Target, an oxidoreductase from Pseudomonadota: MSCLPDGGRIINLSLGFATRPAPVAAMYSMAKASINTLTHALALELGPRRITVNAVAPGWTRTDMNAAVRENAQLVQAIEADTAPGRFGEPEDIASVVAFLASEEGRWVTGQVVEASGGHKL

Starting binder, a 91-residue minibinder: DFELFSVNGIRFKVKNDDGVVIIVVPADDGTLVIFVFAIKSRKDKKNIVPKIIEYYKIILKFFNIKSITIRLNFPNDDDDDDDVVVIPISP

A model of the two together, with the target as the first chain:
Amino acid sequence: MSCLPDGGRIINLSLGFATRPAPVAAMYSMAKASINTLTHALALELGPRRITVNAVAPGWTRTDMNAAVRENAQLVQAIEADTAPGRFGEPEDIASVVAFLASEEGRWVTGQVVEASGGHKL
Amino acid sequence: DFELFSVNGIRFKVKNDDGVVIIVVPADDGTLVIFVFAIKSRKDKKNIVPKIIEYYKIILKFFNIKSITIRLNFPNDDDDDDDVVVIPISP
Repeated sequence: MSCLPDGGRIINLSLGFATRPAPVAAMYSMAKASINTLTHALALELGPRRITVNAVAPGWTRTDMNAAVRENAQLVQAIEADTAPGRFGEPEDIASVVAFLASEEGRWVTGQVVEASGGHKL
Repeated sequence: DFELFSVNGIRFKVKNDDGVVIIVVPADDGTLVIFVFAIKSRKDKKNIVPKIIEYYKIILKFFNIKSITIRLNFPNDDDDDDDVVVIPISP
């Protein structure tokens, strides 16, 4: 990574893994673990260059990709019941976390997987 | 300067004046989309793409990722033809 400028950011954003109805749980878990491991390894390698490396794992978020899921009232109720605020996230709830991690204020956060999920299934 | 992009119906505003911001998004269609902001030179472009492939190769093979789409944003650069790089993934 000697070709990267100092003071940068790498953010692994796993939108496609968290928004599908009925994902295969083993594949999702292995995908998440792979991203987390890479995030940690790159954070250690790039830290001396003031480059932070983090992952964002969104929860259920109101997007066009899950509009069909949100037509099922029983499924919506189950998702909201498993989410601490009792609601789906909005796109802005995820975007703000990414913006924070990319900003100067995020300079001390590295090697982390940030679950921007409203506490879904804690 | 805000960098604006949209992925999977989520719109992002990203600002970092001090360095390159790379955002990696696995898409549901088997594409790995990588956004790279604030690259200051085309020399850095040639060096960044191989390193991205090197670091993310386990994700590429593990999840049957079929291609990488890299969107490159250069501050003060008006070369639109080099904004997107598509790299097919061979087994």

The site considered here includes the target strand from R9 to L13, with helical surface at A31–L46 and P91–A102 and several neighboring loops. All structures and binding effects described below are computed, and none should be taken as an experimental measurement. Each design is built on and compared with the template, meaning the best sequence so far. Edits always refer to the binder. The first template is the starting binder, which the model cannot place on the target with confidence.

Design 1 combines K13→P in strand 2, I22→P in strand 3, and N47→R and F63→W in the helix. None of the original residues has a reliable contact. Predicted binding is reduced, and the placement stays uncertain. Proline lacks a backbone NH and generally suits the middle of a strand poorly, which may contribute.

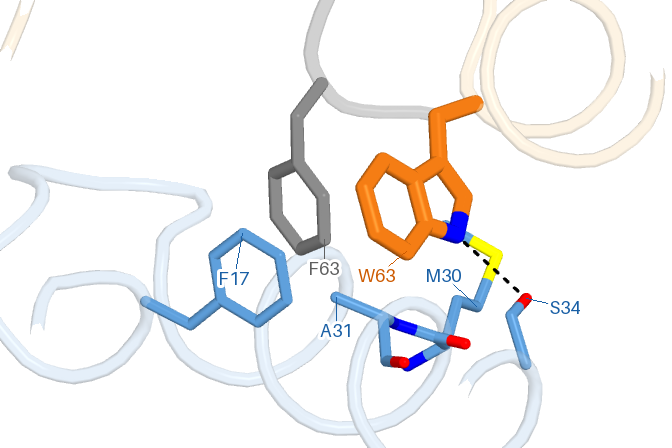
F63→W near target F17, M30, A31 and S34, with the earlier binder superposed on the new pose; the old side chain is gray, the new one orange and target residues blue. Each close-up shows one of several predicted models, with close polar atoms joined by dashes; a bond that most other predictions lack is treated as absent in the text.

Design 2 makes the strand edits I10→L, K13→Q and V25→I together with I48→V in the helix, again with no established contacts to lose. Predicted affinity is lower. These fairly mild substitutions yield no dependable pose, so contacts cannot explain the decline.

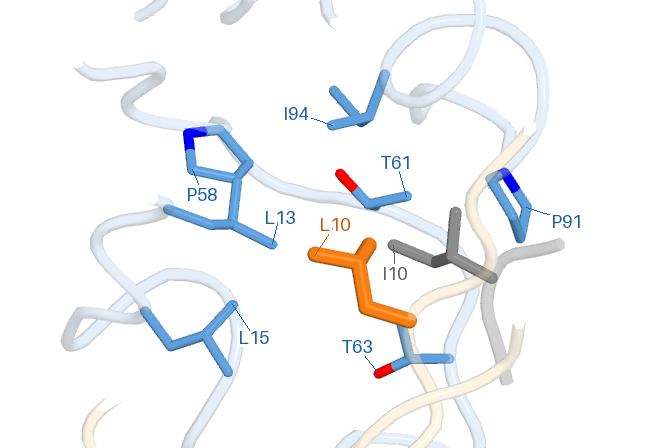
I10→L with target L13, L15, T61, T63, P91 and I94.

Design 3 pairs N8→K, which adds a positive charge to a loop, with I23→T, which makes strand 3 more polar. Neither original residue has a known partner. Predicted binding is essentially unchanged and the pose remains unresolved, so the template is kept.

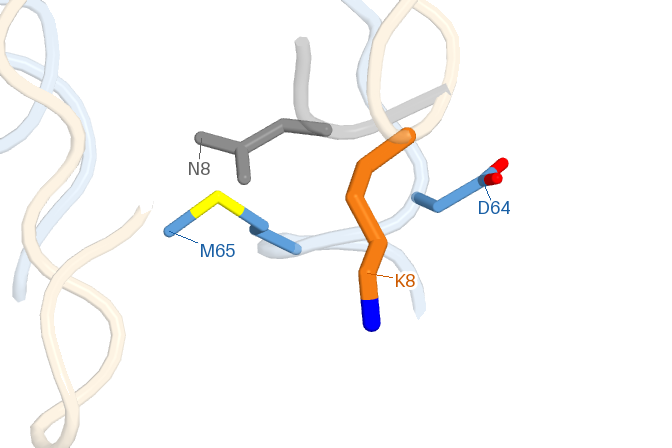
N8→K beside target D64 and M65, with the earlier binder superposed on the new pose.

In design 4, F12→L and I22→E alter strands 2 and 3, while D44→E and I59→M alter the helix, all at positions without assigned contacts. The set is predicted to impair binding. Losing an aromatic ring and charging a hydrophobic strand position could both be costly, but without a credible pose this is conjecture.

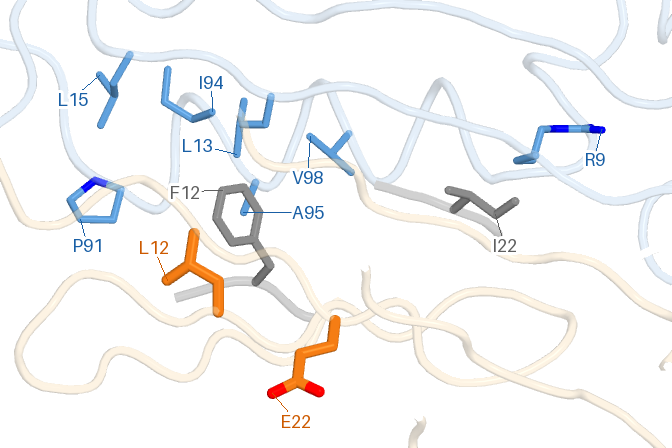
F12→L and I22→E among target R9, L13, P91, I94, A95 and V98.

Design 5 introduces larger side chains through V21→R in strand 3 and Y56→W in the helix, where the template has no defined contacts. Predicted affinity falls. The binder still has no settled position, and the cause is unclear.

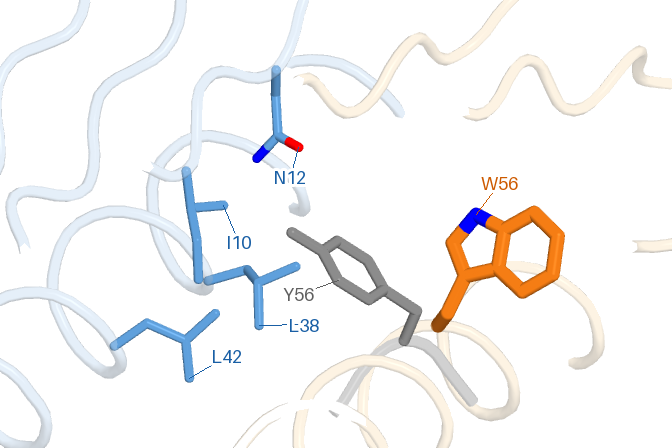
Y56→W with target I10, N12, L38 and L42.

Design 6 extends two side chains by a carbon each, with N8→Q in a loop and V25→L in strand 3. Neither has a known partner beforehand. Predicted binding is reduced, and no trustworthy complex emerges to show why.

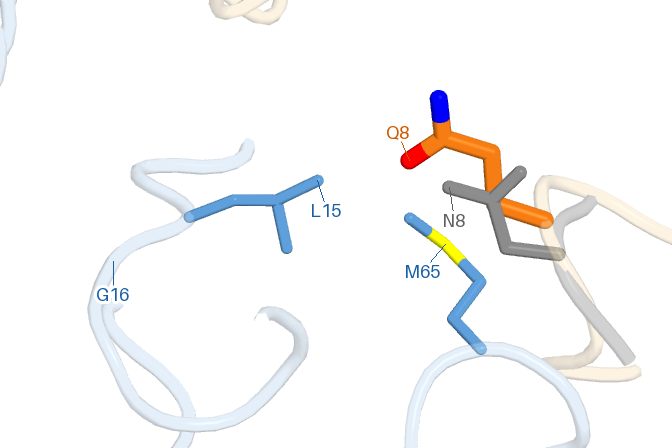
N8→Q near target L15, G16 and M65.

Design 7 carries K13→R in strand 2, G19→R in the loop before strand 3, and I48→V in the helix, once more from a template with no defined contacts. The modelled interface improves greatly, a confident pose appears, and this design becomes the template. Binder R19 lies against target G7, G8 and R9 and forms a salt bridge with target E104, despite the like charge of R9 nearby. Binder V48 meets target C3 and L4, while binder R13 only grazes target A99. Strand 3 pairs with the target strand through backbone hydrogen bonds. The new salt bridge plausibly helps fix this register, although no edit is isolated, and I48→V also appeared in design 2 without producing a pose.

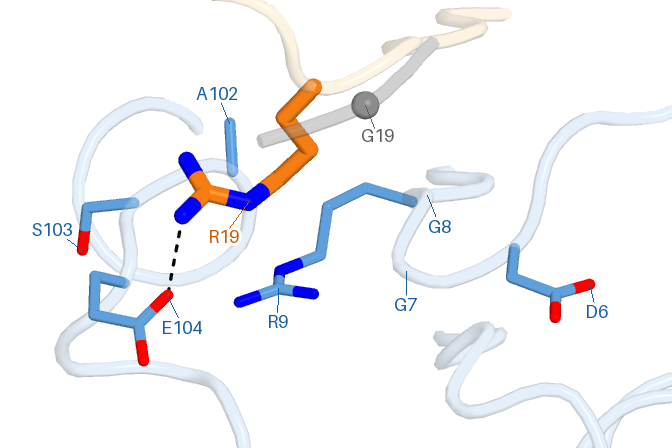
G19→R with target G7, G8, R9 and E104.

Design 8 applies V25→M, K51→P and F62→M. In the template, V25 rests on target L13 and K51 on target M1, while F62 contacts target M30 and A31 and has a backbone hydrogen bond to target R20. Predicted affinity is much lower. Binder M25 keeps target L13 and binder P51 reaches target C3 and L4, but M62 merely brushes target S34. Binder I23 gains target V98, while binder I10 and P26 lose target I94 and L13, respectively. A proline within the helix and the loss of the phenylalanine contacts are both plausible causes.

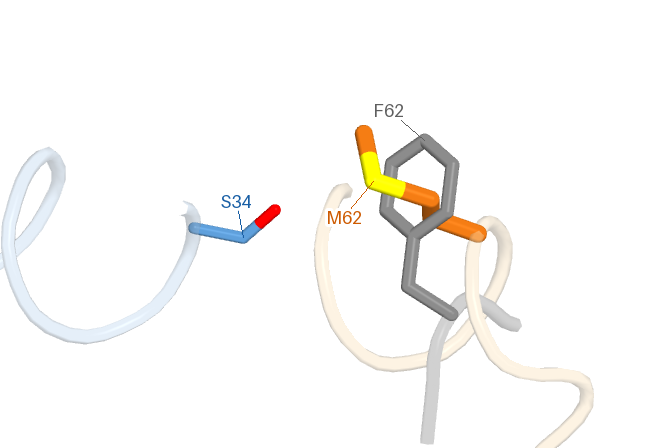
F62→M beside target S34, with the earlier binder superposed on the new pose.

Design 9 combines I22→M, V24→Q, K51→Y and F63→I. Binder I22 and V24 make the backbone hydrogen bonds to target R9, I11 and L13, and I22 also touches target L4 and I10. In the helix, K51 contacts target M1, and F63 contacts target L15, A31 and I35. The modelled interface deteriorates sharply, leaving no reliable pose. Replacing two β-branched residues, which favor extended backbone, may weaken the strand pairing, though the helix edits could also matter.

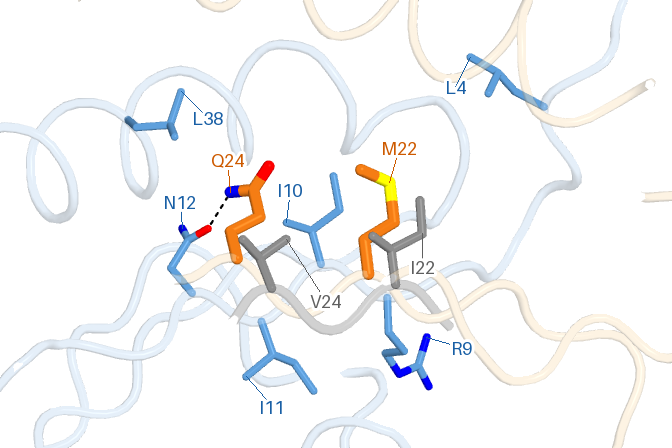
I22→M and V24→Q with target L4, R9, I10, I11, N12 and L38.

Design 10 makes K15→P in strand 2, where lysine has no persistent target contact, and I59→Y in the helix, where isoleucine touches target S34. Predicted binding is improved, and both edits pass into the template. Binder P15 sits against target A102 and S103, and Y59 spans target S34 and I35. Binder F12, R13 and I23 gain packing with target I94, A99 and L13, respectively, and R13 now forms a salt bridge with target E92. Binder P26 and D28 lose target L13 and M65, and binder Y55 loses a hydrogen bond to target E45. A compact ring at the end of one target helix and a broad ring against another probably seat the binder more closely.

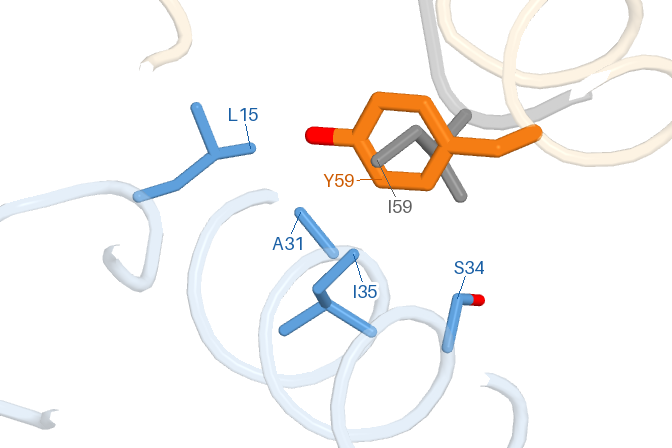
I59→Y with target L15, A31, S34 and I35.

Design 11 introduces F12→I, R19→L and N47→F. The template's F12 covers target L13, I94, A95 and V98, its R19 bonds to target E104 and the G7 backbone, and its N47 touches target C3. These edits are predicted to impair binding severely. Binder I12 retains only target V98, L19 makes just glancing contacts, and F47 still meets target C3. Binder I10 shifts from target T63 and P91 to T61, and binder R11 picks up target P91. The likely costs are poorer coverage of a hydrophobic patch and the loss of polar bonds that leucine cannot make.

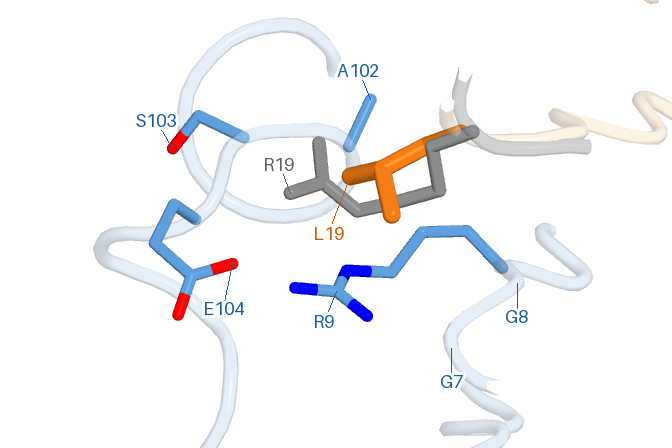
R19→L with target G7, G8, R9, A102, S103 and E104.

Design 12 pairs P26→M with F63→S. Binder P26 has only marginal contact with target L13, whereas F63 lies on target M30, A31 and S34. Predicted affinity drops steeply, and the pose becomes uncertain. Serine may be too small and polar to cover this helical surface, and removing the proline may also loosen the end of strand 3.

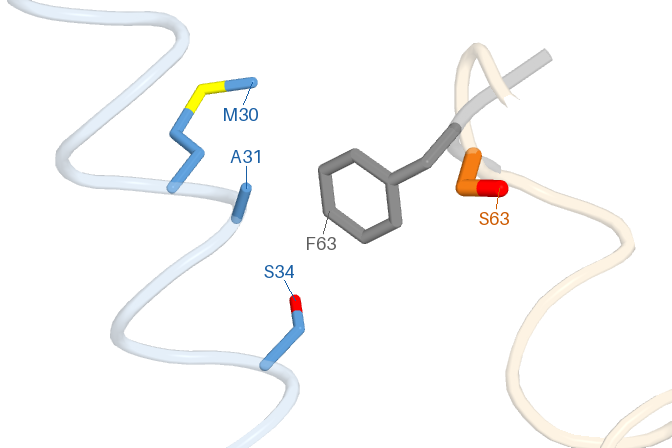
F63→S near target M30, A31 and S34, with the variant superposed on the template's pose.

Design 13 makes P15→L and V20→H. Binder P15 contacts target A102 and S103, and binder V20 touches target P5 while hydrogen-bonding through its backbone to target R9. Predicted binding is strongly reduced, with no dependable placement. The edits flank the turn into strand 3, so losing proline's rigidity or placing a polar ring by target P5 might disturb the start of the pairing.

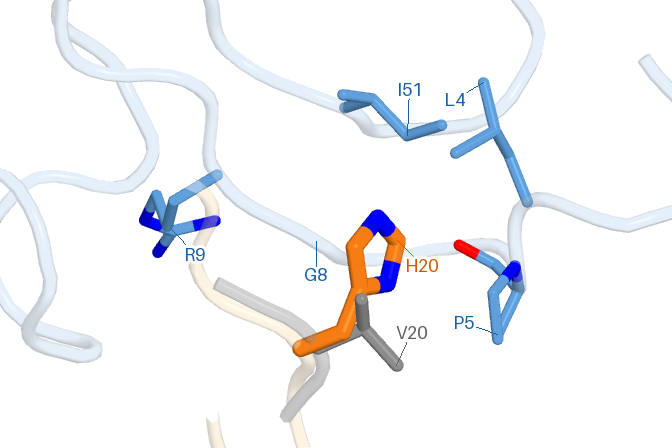
V20→H with target L4, P5, G8 and R9.

Design 14 carries V7→G, R13→F, K43→I and F63→L. Binder V7 and K43 have no lasting target contacts, R13 engages target E92, S96 and A99, and F63 covers target M30, A31 and S34. The modelled interface deteriorates. Binder F13 scarcely reaches target A99, L63 keeps only target A31, and G7 makes no contact. Binder I43 and I22 gain target P5 and L4, but binder I10 and F12 both lose target I94, and F12 also loses A95. Removing arginine's salt bridge and hydrogen bond may release strand 2 from this helix.

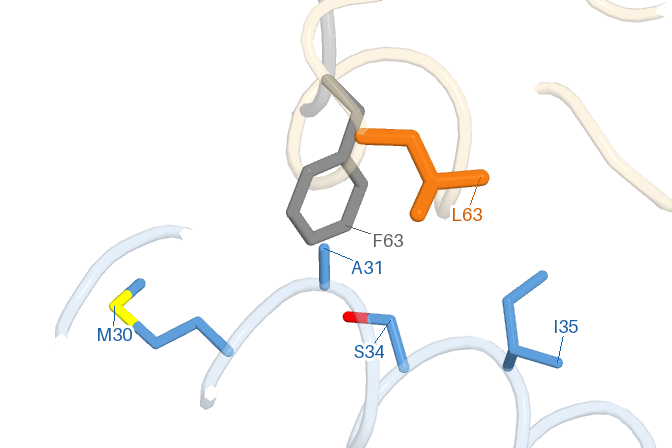
F63→L with target M30, A31, S34 and I35.

Design 15 combines F2→H, R13→W, K51→H and Y56→L. Binder F2 has no regular partner, R13 holds target E92, S96 and A99, and K51 touches target C3. Binder Y56 hydrogen-bonds to target N12 and lies against target I35, L38 and L42. Predicted affinity is lower. Binder W13 covers target A95, S96 and A99 without a salt bridge, H51 adds target L4, and neither H2 nor L56 holds a contact. Binder Y59 takes over the bond to target N12 and, with I58, reaches target L38, but packing on target I35, L42 and I94 is lost elsewhere. The rearrangement apparently fails to replace what the arginine and tyrosine supplied.

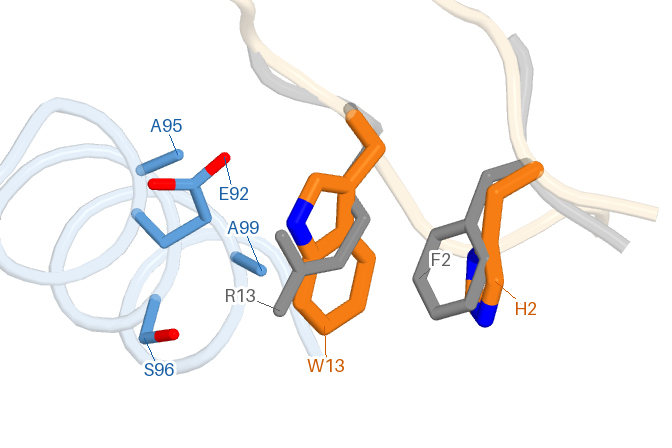
R13→W and F2→H, with target E92, A95, S96 and A99.

Design 16 makes R13→V, R19→K and V21→L. The binder arginines form salt bridges with target E92 and E104, respectively, and V21 fits against target R9 and A102. The combination is predicted to impair binding greatly, and the model no longer settles on a pose. Valine cannot pair with a glutamate, lysine offers fewer hydrogen bonds than arginine, and leucine may fit less well at position 21. Their separate effects are unknown.

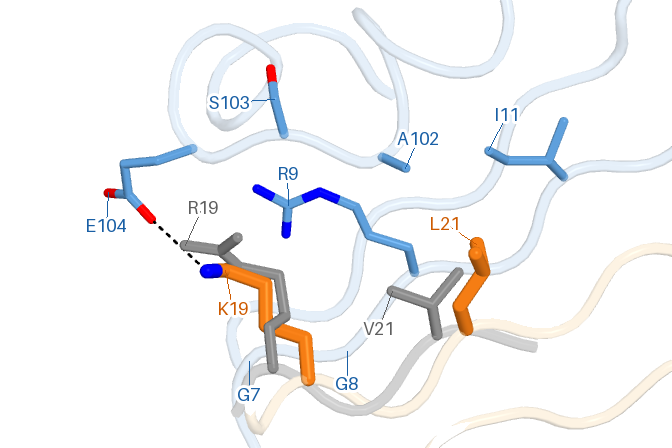
R19→K and V21→L among target G7, G8, R9, I11, A102 and E104.

Design 17 introduces I10→R, I23→T and V24→L. Binder I10 contacts target T63, P91 and I94, I23 contacts target L13, and V24 touches target N12 while pairing with the backbone of target I11 and L13. Predicted binding is much reduced, and the placement is no longer reliable. A charge in a largely nonpolar patch, along with a less hydrophobic and less β-branched strand 3, could account for this.

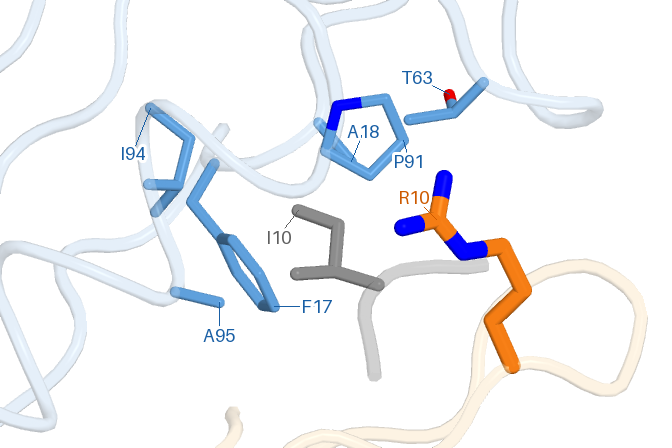
I10→R near target F17, T63, P91 and I94, with the variant superposed on the template's pose.

Design 18 applies R11→K, V20→L, K51→R and F63→M. Binder R11 only skims target A95, V20 meets target P5 and the R9 backbone, K51 touches target C3, and F63 covers target M30, A31 and S34. The modelled interface improves, and the template takes all four edits. Binder L20 keeps the valine's contacts and adds target L4, R51 lies on target S2 and L4, K11 stays peripheral, and M63 retains only target A31. Binder I22, Y59 and F62 gain target L4, L38 and S34, respectively, while binder I10 and N47 lose target I94 and C3. Closer enclosure of target L4 is a plausible source of the gain, though no single edit can be credited.

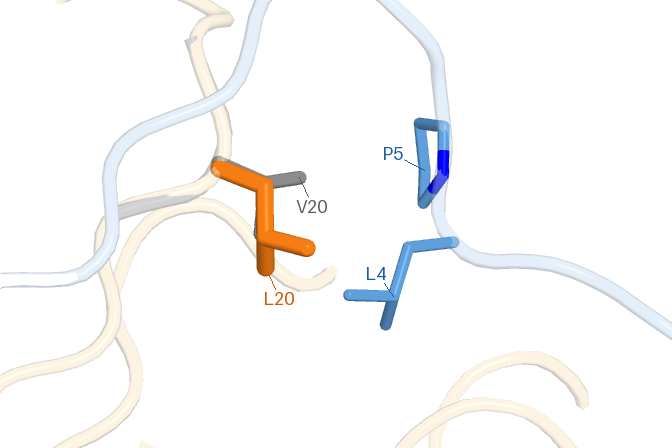
V20→L with target L4 and P5.

Design 19 carries R13→K, P15→K, P50→K and M63→Y. In the template, R13 engages target E92 and A99, P15 rests on target A102 and S103, P50 has no consistent partner, and M63 touches target A31. Predicted affinity is far lower. Binder K13 loses the salt bridge, K15 and K50 hold no contacts, and Y63 moves to target M30 and S34. Binder I10 regains target I94 and binder R19 bonds to the target A102 backbone, but binder R51 and F62 lose target S2 and S34. Restoring the original lysines at 13 and 15 probably loosens strand 2, suggesting that charge alone is insufficient at 13.

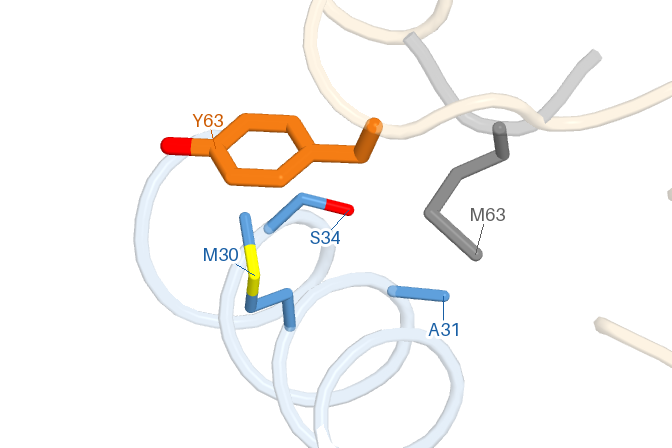
M63→Y with target M30, A31 and S34.

The best design overall is design 18, whose predicted binding is greatly improved over the start and whose modelled interface is confident. It accumulates the edits of designs 7, 10 and 18.

Its sequence: DFELFSVNGIKFRVPNDDRLVIIVVPADDGTLVIFVFAIKSRKDKKNVVPRIIEYYKIYLKFMNIKSITIRLNFPNDDDDDDDVVVIPISP

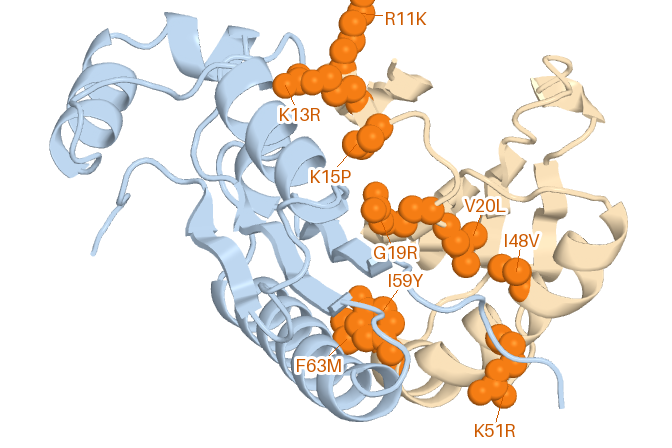
The complete complex, with the target pale blue, the binder pale orange and side chains that differ from the start shown as orange spheres.

The predictions favor a binder that pairs a strand with target R9, I11 and L13 through the backbone of binder positions 20, 22 and 24, with β-branched hydrophobic residues from 21 to 25. Beside that strand, they favor binder I10 and F12 on the largely nonpolar surface around target P91, I94 and V98, and a compact proline at 15 against target A102 and S103. Arginine is preferred at binder positions 13 and 19, where it reaches target E92 and E104.

On the other side of the strand, the models favor surrounding target L4 with binder L20, I22, V48, R51 and Y55. Binder tyrosines at 55, 56 and 59 cover the target helix from S34 to L46, with Y56 also hydrogen-bonding to target N12. Binder F62 and either methionine or phenylalanine at 63 extend this face toward target A31.

The predictions argue against replacing either salt-bridging arginine, even with lysine, against shrinking binder F12 or Y56, and against polar or charged residues at binder positions 10 and 20 to 24. Because every design changes several residues at once, these preferences are inferences from combined edits.